A nanobody against the sulfur reduction protein DsrE, one mutant at a time

The target is the sulfur reduction protein DsrE from Sulfobacillus, and the binder is a nanobody.

Target sequence: MAKLLVLIVSGPNDPAKVKAGLGFSIVSQQSEQVDDVKICFFADGVEVLAPGAIQPFESLIHKVQELGIFTMACQLHAEQKHLDDVIRKEQPTIDLHYVGEDLVKALTEGYQFVSF
Starting nanobody sequence: EVQLVESGGGLVEAGGSLRLSCVASGLTSDNYVMAWFRQVPGQEREFVSHILWRYGSAYYADSVKGRFTISRDNAKNAMYLQMNELKPDDTAVYYCAAVVKKKRPVTEPEAYAFWGQGTQVTVSS

In silico complex, binder last:
């Protein structure tokens, strides 16, 4: 059965792609054919989590959390955008860390990557 | 053959603290969601908190945020609920629960495949 890593690379200025990624994560988590789903906000995607940008996505993010989908965000990209402190404070359910080795490990563990 | 055993319940005065434990056996992976629910007689089980076992990520019901802390100890296969600033409204039987497949919201009792027998918490005014 499939294992899925959903990589959200689009920022809040492309809300259709961000919503599609979050929505696909939800549908996939509910499927009998998917063993696990992870979400990673990466590159411009970390901007989605900022207080001024998150509002259009809050209902989908809430549903992701209700389904217990593991959600992480890249600390390096957040630091480069000066968002790391505010994301850590405002989004404590999102695991903010340096995700590079975890993404490589996910490949070796057989996760299929889909980017939005 | 997953078995969950709660302990640590008891009688405490309002404003007091208790720490609940749930020891799990028969877990075949680390991809479990584990949770605490509570139940008052005649009512449905109410979500309290869950933890993603592999990652330690926690989520709380609004009614307990800031007062309760869920945690786990991988070496002991144990989950804990630290309950501070207890109120009479926290009086209930507390259950631990576990699931691997997350088809339903993990805030709903119907999401969970395995349940403990419960431990009574009574908060006196």
């Amino acid at each position: 059965m499939a294992k899925l890593l959903v990589l959200i690379v689009s920022g809040p200025n492309d809300p259709a792609k961000v919503k599609a990624g979050l929505g696909f994560s939800i549908v996939s988590q509910q499927s009998e054919q998917v063993d696990d789903v992870k979400i990673c906000f990466f590159a411009d995607g970390v901007e989605v989590l900022a207080p001024g940008a998150i509002q259009p996505f809050e209902s989908l993010i809430h549903k992701v959390q209700e389904l217990g989908i593991f959600t992480m965000a890249c600390q390096l990209h957040a630091e480069q955008k000066h968002l790391d402190d505010v994301i850590r404070k405002e989004q404590p359910t999102i695991d903010l860390h340096y995700v590079g080795e975890d993404l490589v490990k996910a490949l070796t563990e057989g996760y299929q990557f889909v980017s939005f | 053959e997953v078995q969950l055993v709660e302990s640590g319940g008891g009688l405490v005065e309002a404003g007091g603290s208790l720490r609940l434990s749930c020891v799990a056996s028969g877990l075949t992976s680390d991809n479990y969601v584990m949770a605490w629910f509570r139940q008052v007689p005649g009512q449905e089980r109410e979500f309290v908190s869950h933890i993603l076992w592999r990652y330690g990520s926690a989520y709380y019901a609004d009614s307990v945020k800031g007062r309760f802390t869920i945690s786990r100890d991988n070496a002991k296969n144990a989950m804990y609920l630290q309950m501070n600033e207890l109120k009479p409204d926290d009086t209930a039987v507390y259950y631990c629960a576990a699931v691997v497949k997350k088809k339903r919201p993990v805030t709903e009792p119907e999401a969970y495949a395995f349940w403990g027998q419960g431990t009574q918490v009574t908060v006196s005014s």

Every structure and every verdict on binding below is computed, the verdicts from a predicted interface, and none is a laboratory measurement.

1. Q: The first mutant carries three mutations in CDR2: phenylalanine in place of Leu52, phenylalanine in place of Tyr55 and aspartate in place of Tyr59. Leu52 rests on target Gly68 and Phe70. Tyr55 hydrogen-bonds to target Lys38 and lies against Lys38 and Phe70, while Tyr59 only grazes His62, Gln65 and Thr93. How does it fare?
A: Predicted affinity falls sharply, and the start remains the running best. The model no longer places these residues reliably, so there are no new contacts to interpret, and the three mutations cannot be separated.

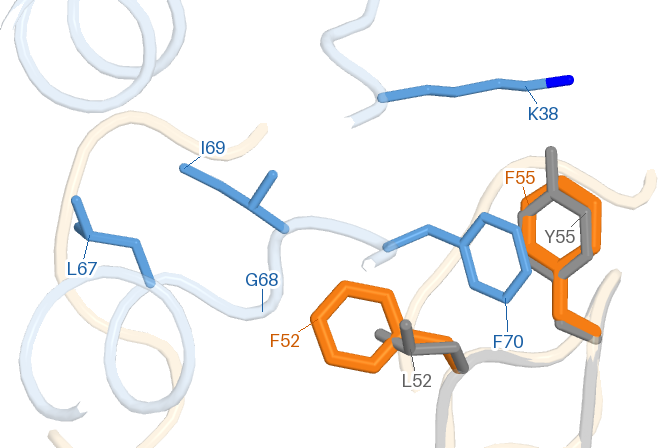
Phenylalanine in place of Leu52 and Tyr55, laid onto the earlier design's pose, near target Lys38, Leu67, Gly68, Ile69 and Phe70 (old side chains gray, new ones orange, target blue). In every panel, a dashed line is a polar contact in that particular model; the text counts only contacts that most of the models share.

2. Q: Next come glycine in place of Arg54 (CDR2), with arginine in place of Lys102 and leucine in place of Val106 (both CDR3). Arg54 sits near target Lys38, a like charge. Lys102 touches Gln29 and Gly68 and hydrogen-bonds to the backbone of Gly68. Val106 pairs backbone to backbone with Glu66 and covers Leu67. Does the set help?
A: Predicted binding is essentially unchanged, so the running best stands. Arg102 gains a salt bridge with target Asp36, as opposite charges allow, and Leu106 keeps both of Val106's contacts. Gly54 makes no lasting contact. Gains and losses may offset each other.

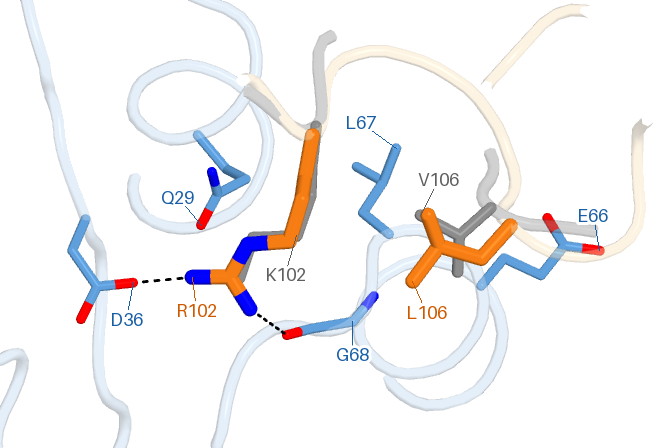
Arginine in place of Lys102 and leucine in place of Val106, near target Gln29, Asp36, Glu66, Leu67 and Gly68.

3. Q: Two CDR3 mutations are made to the start: tyrosine in place of Pro105, which merely brushes target Glu66 and Leu67, and leucine in place of Val106, with its backbone pairing to Glu66 and its contact with Leu67. What follows?
A: This mutant outperforms the start in silico and becomes the running best. Tyr105 now lies against target Lys63, Glu66 and Leu67, and Leu106 keeps the contacts of Val106. Elsewhere, His50 gains a hydrogen bond to the backbone of Gln65. The larger side chains may cover more of the target, but the pair does not show which one matters.

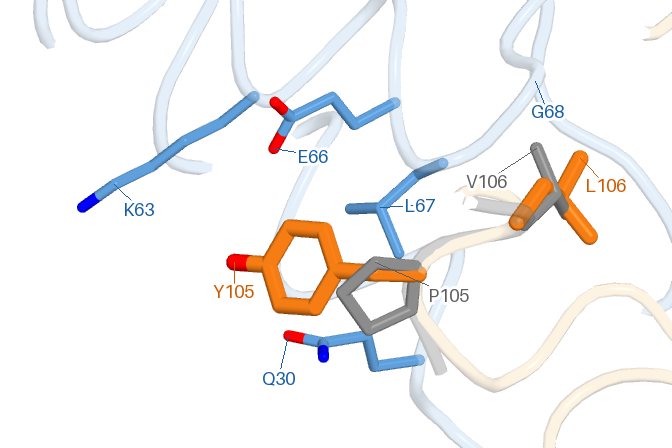
Tyrosine in place of Pro105 and leucine in place of Val106, near target Gln30, Lys63, Glu66, Leu67 and Gly68.

4. Q: Now tyrosine replaces Asn31 and histidine replaces Tyr32 in CDR1, and phenylalanine replaces His50 in CDR2. Asn31 grazes target Asp35 and Asp36, Tyr32 has no steady contact, and His50 hydrogen-bonds to the backbone of Gln65. Is that bond worth keeping?
A: The mutant is predicted to bind more tightly without it, and is carried forward. Tyr31 rests on target Asp36 and hydrogen-bonds to Tyr111, Phe50 sits against Gly68, and Arg54 forms a salt bridge with Glu109. His32 still touches nothing steadily. The new aromatic and charged contacts plausibly help, though their shares are unknown.

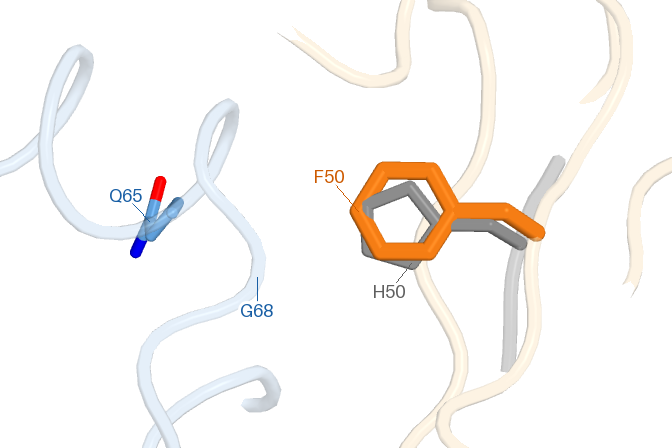
Phenylalanine in place of His50, near target Gln65 and Gly68.

5. Q: The next mutant has leucine in place of Phe50, tyrosine in place of Arg54 and valine in place of Arg104. Phe50 covers target Gly68, Arg54 bridges to Glu109, and Arg104 in CDR3 just skims Glu66 and Leu67. Can uncharged side chains serve here?
A: Predicted affinity decreases by a large margin, and the running best is kept. Leu50 finds no steady partner, Tyr54 trades the salt bridge for a hydrogen bond to target Lys105, and Tyr31 loses its contacts with Asp36 and Tyr111. Lost charge pairing may contribute, but three mutations changed at once.

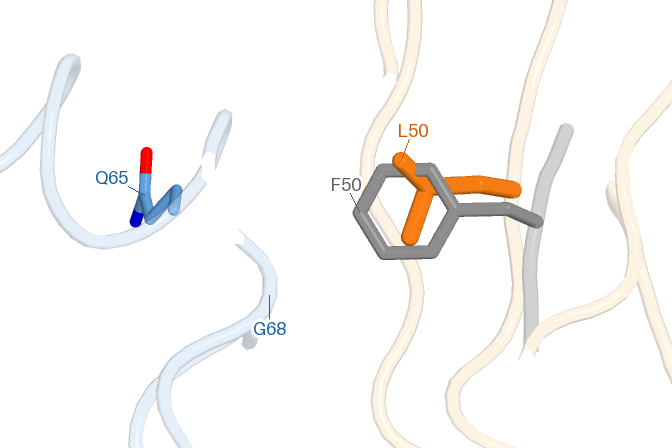
Leucine in place of Phe50, near target Gln65 and Gly68.

6. Q: A single mutation puts threonine in place of Ser57, a CDR2 residue that lightly touches target Phe70. Does one extra methyl group matter?
A: Predicted binding is about the same, and the running best does not change. Thr57 now leans on target Thr93, and Lys102 regains contact with Gln29. These small additions apparently count for little.

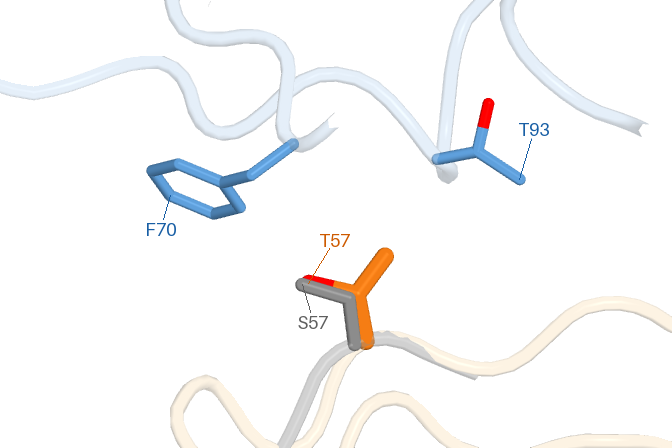
Threonine in place of Ser57, near target Phe70 and Thr93.

7. Q: Histidine replaces Phe50, which lies on target Gly68, and serine replaces Ala113, a CDR3 residue away from any steady contact. How does the polar ring compare?
A: The mutant underperforms badly in silico and is set aside. His50 only skims target Gln65 and Gly68, and Ser113 remains without a contact. New hydrogen bonds from Tyr55 to Lys38 and from Tyr59 to His62 do not rescue it. The more polar ring may suit this spot less well than phenylalanine.

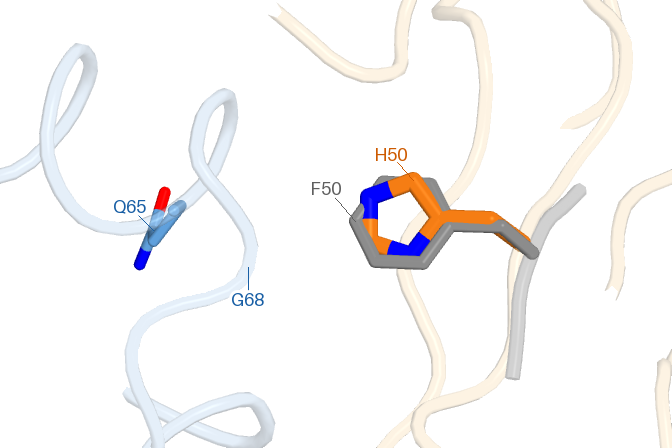
Histidine in place of Phe50, near target Gln65 and Gly68.

8. Q: Phenylalanine in place of Tyr55 is tested alone. Tyr55 now hydrogen-bonds to target Asp36 and lies against Lys38 and Phe70. What is its hydroxyl worth?
A: A great deal, by this prediction: the mutant is expected to bind far more weakly, and the running best holds. Phe55 still rests on target Phe70, but the bond to Asp36 and the contact with Lys38 are gone. Phenylalanine has no hydroxyl with which to replace that bond, a likely reason for the drop.

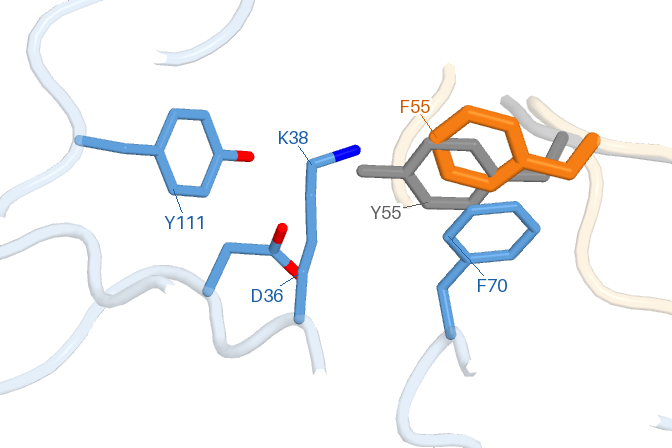
Phenylalanine in place of Tyr55, near target Asp36, Lys38, Phe70 and Tyr111.

9. Q: Serine replaces Phe50, which covers target Gly68, and asparagine replaces Lys103 in CDR3. The side chain of Lys103 hydrogen-bonds to the backbone of Gln29, Ser31 and Val34, and also touches Gln30. Is a shorter polar pair enough?
A: Predicted affinity drops steeply, so neither mutation is kept. Ser50 has no steady contact, and Asn103 retains only Gln30. Both side chains are smaller, which may explain the lost reach, though the two effects remain mixed.

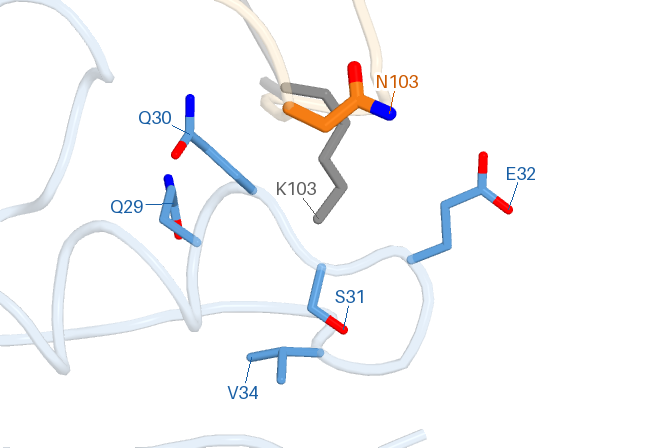
Asparagine in place of Lys103, near target Gln29, Gln30, Ser31, Glu32 and Val34.

10. Q: Methionine replaces Phe50, and leucine replaces Tyr105, which lies against target Lys63, Glu66 and Leu67. Both newcomers are nonpolar but not aromatic. Do they hold?
A: Predicted binding is reduced, and the running best stays. Leu105 keeps all three neighbors, whereas Met50 only brushes target Gln65 and Glu66 and loses Gly68. The weaker fit at 50 is a possible cause, not an isolated one.

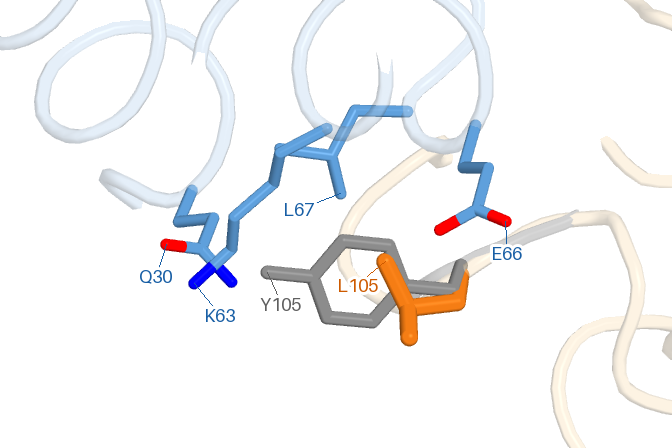
Leucine in place of Tyr105, near target Gln30, Lys63, Glu66 and Leu67.

11. Q: Tyrosine replaces Leu52, which sits on target Gly68 and Phe70, and leucine replaces Lys103, with its hydrogen bonds to the backbone of Gln29, Ser31 and Val34. What does the model make of it?
A: Predicted affinity falls heavily, and the mutant is dropped. Neither new residue is placed reliably, so no contact can be read. Leucine's side chain cannot make lysine's hydrogen bonds, but how much that costs is unclear beside the change at 52.

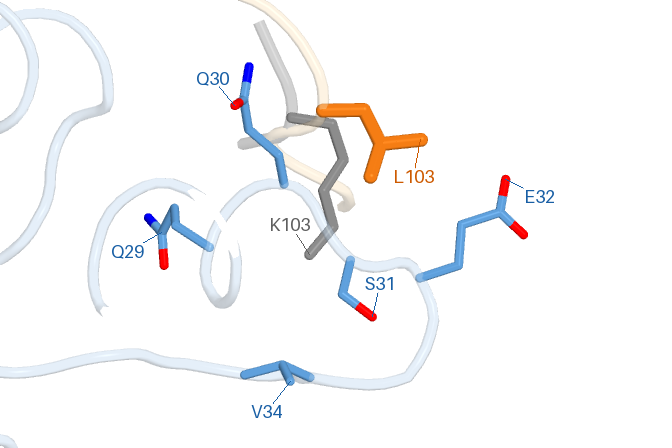
Leucine in place of Lys103, near target Gln29, Gln30, Ser31, Glu32 and Val34.

12. Q: Phenylalanine replaces Tyr31, which touches target Asp36 and hydrogen-bonds to Tyr111, and also Leu106, which pairs with the Glu66 backbone and covers Leu67. Does more aromatic surface pay?
A: Not in this prediction: the mutant ranks far below the running best, which is unchanged. Phe106 keeps its contacts and adds target Gly68, while Phe31 loses both of its own. The missing hydroxyl at 31 may matter, but the bulk at 106 changed too.

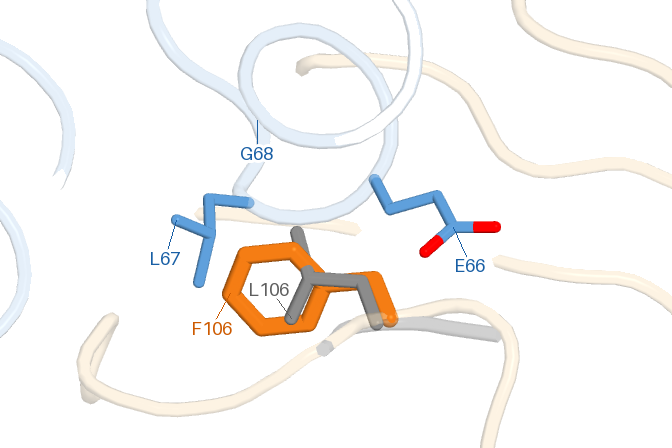
Phenylalanine in place of Leu106, near target Glu66, Leu67 and Gly68.

13. Q: Asparagine replaces Arg54, leucine replaces Ser57 and glutamine replaces Tyr105. Arg54 bridges to target Glu109, Ser57 grazes Phe70, and Tyr105 covers Lys63, Glu66 and Leu67. Where does this leave binding?
A: It is predicted to be much weaker, and the running best survives. Leu57 does settle on target Phe70, but Asn54 has no steady partner and Gln105 keeps only Glu66. Asparagine carries no charge to pair with Glu109, one plausible loss among three mutations.

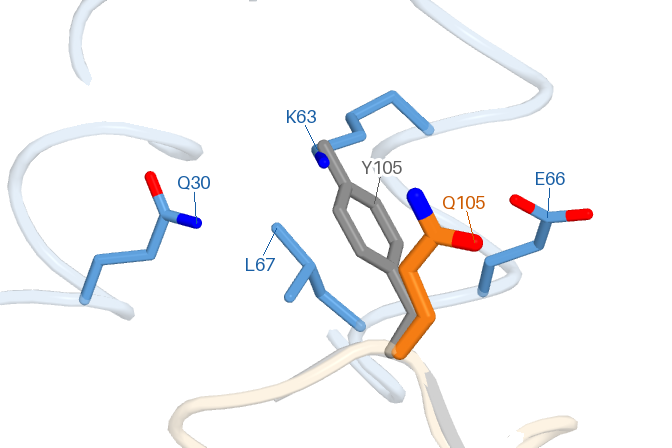
Glutamine in place of Tyr105, near target Gln30, Lys63, Glu66 and Leu67.

14. Q: One mutation puts proline, the starting residue, back in place of Tyr105, which lies on target Lys63, Glu66 and Leu67. Can the smaller residue compete?
A: Predicted affinity rises, and this mutant becomes the running best. Pro105 touches only target Glu66, but Lys101 gains a salt bridge with Asp35 and a hydrogen bond to the backbone of Glu32. Tyr31 loses its bond to Tyr111, and Phe50 now barely meets Gly68. The new charge pairing may outweigh these losses.

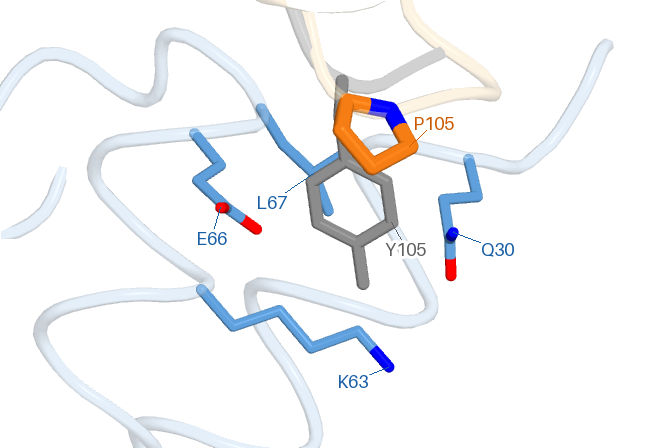
Proline in place of Tyr105, near target Gln30, Lys63, Glu66 and Leu67.

15. Q: Tyrosine replaces Phe50 alone. Phe50 now makes only light contact with target Gln65 and Gly68. Does a hydroxyl improve it?
A: Predicted binding is greatly reduced, and phenylalanine stays. Yet Tyr50 hydrogen-bonds to the backbone of target Gln65 and rests on Gly68, and Lys102 gains a salt bridge with Asp36. The contacts do not explain this result.

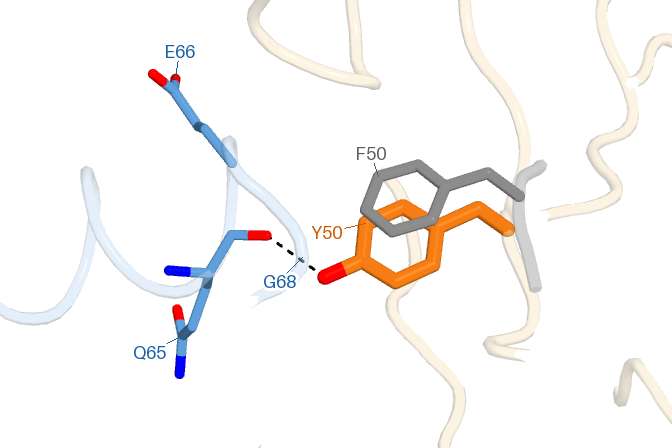
Tyrosine in place of Phe50, near target Gln65, Glu66 and Gly68.

16. Q: Asparagine replaces Tyr31, which lies against target Asp35 and Asp36, and arginine replaces Lys102, which touches Gln29. Is the exchange favorable?
A: The mutant is predicted to bind more weakly, so the running best remains. Arg102 gains a salt bridge with target Asp36, but Asn31 only skims the two aspartates. Arg54 loses its bridge to Glu109, and Lys101 its bond to the Glu32 backbone. Losing these polar contacts may outweigh the gain.

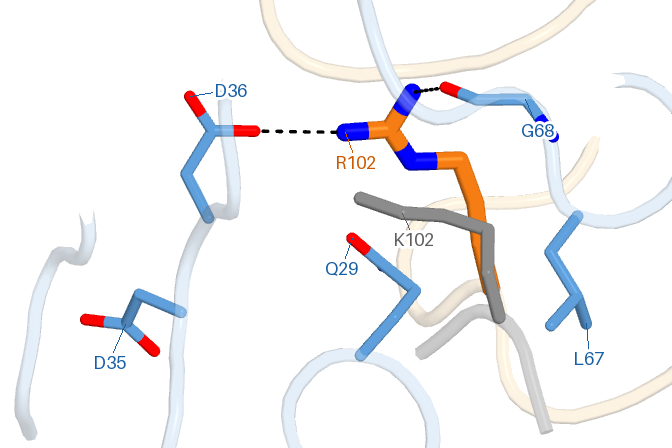
Arginine in place of Lys102, near target Gln29, Asp35, Asp36, Leu67 and Gly68.

17. Q: Three CDR2 mutations come together: serine in place of Phe50, tryptophan in place of Leu52 and isoleucine in place of Tyr55. Phe50 grazes target Gln65 and Gly68, Leu52 sits on Gly68 and Phe70, and Tyr55 bonds to Asp36 and covers Lys38 and Phe70. Does the loop tolerate this?
A: Predicted affinity collapses, and the running best is retained. None of the three is placed reliably. Isoleucine cannot form tyrosine's side-chain hydrogen bond, which may be part of the loss.

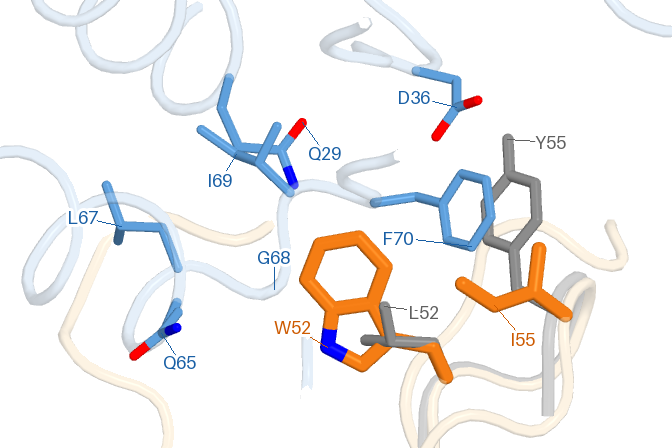
Tryptophan in place of Leu52 and isoleucine in place of Tyr55, laid onto the earlier design's pose, near target Gln29, Asp36, Gln65, Leu67, Gly68, Ile69 and Phe70.

The overall best is the mutant that restores Pro105. It differs from the start by Tyr31, His32, Phe50 and Leu106, and is predicted to bind far more tightly.

Final nanobody sequence: EVQLVESGGGLVEAGGSLRLSCVASGLTSDYHVMAWFRQVPGQEREFVSFILWRYGSAYYADSVKGRFTISRDNAKNAMYLQMNELKPDDTAVYYCAAVVKKKRPLTEPEAYAFWGQGTQVTVSS

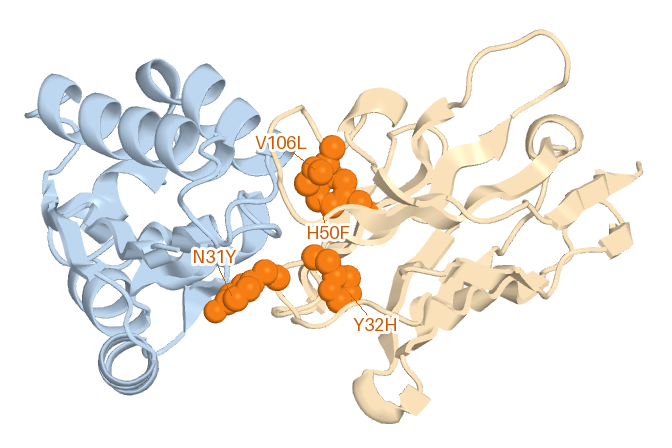
The whole final complex, with the target pale blue, the binder pale orange and the side chains that differ from the start as orange spheres.

What does this target want from a binder? The predictions favor a small nonpolar and aromatic core edged with positive charge. In CDR2, Tyr55 has the clearest case: it needs both its ring, against target Lys38 and Phe70, and its hydroxyl, since phenylalanine alone costs much. Phe50 is also favored: tyrosine alone is far worse, and leucine, methionine, histidine and serine all lose in company, though its contacts do not show why. Leu52 suits Gly68 and Phe70, and every set with an aromatic there fails, without isolating it. Position 57 tolerates threonine.

Around this core, target Glu32, Asp35, Asp36 and Glu109 suit lysine or arginine, as at binder positions 54, 101 and 103. Sets that remove the charge at 54 or 103 mostly do worse, but glycine at 54 is neutral in the starting context. Arginine at 102 brings no predicted gain in either set. Tyrosine is favored at 31, and leucine is a reasonable choice at 106, though neither is proven alone. At 105, proline beats tyrosine in the later context, so more contact is not always better. The things to avoid are stripping Tyr55 of its hydroxyl, replacing Phe50, and giving up positive charge beside the acidic residues.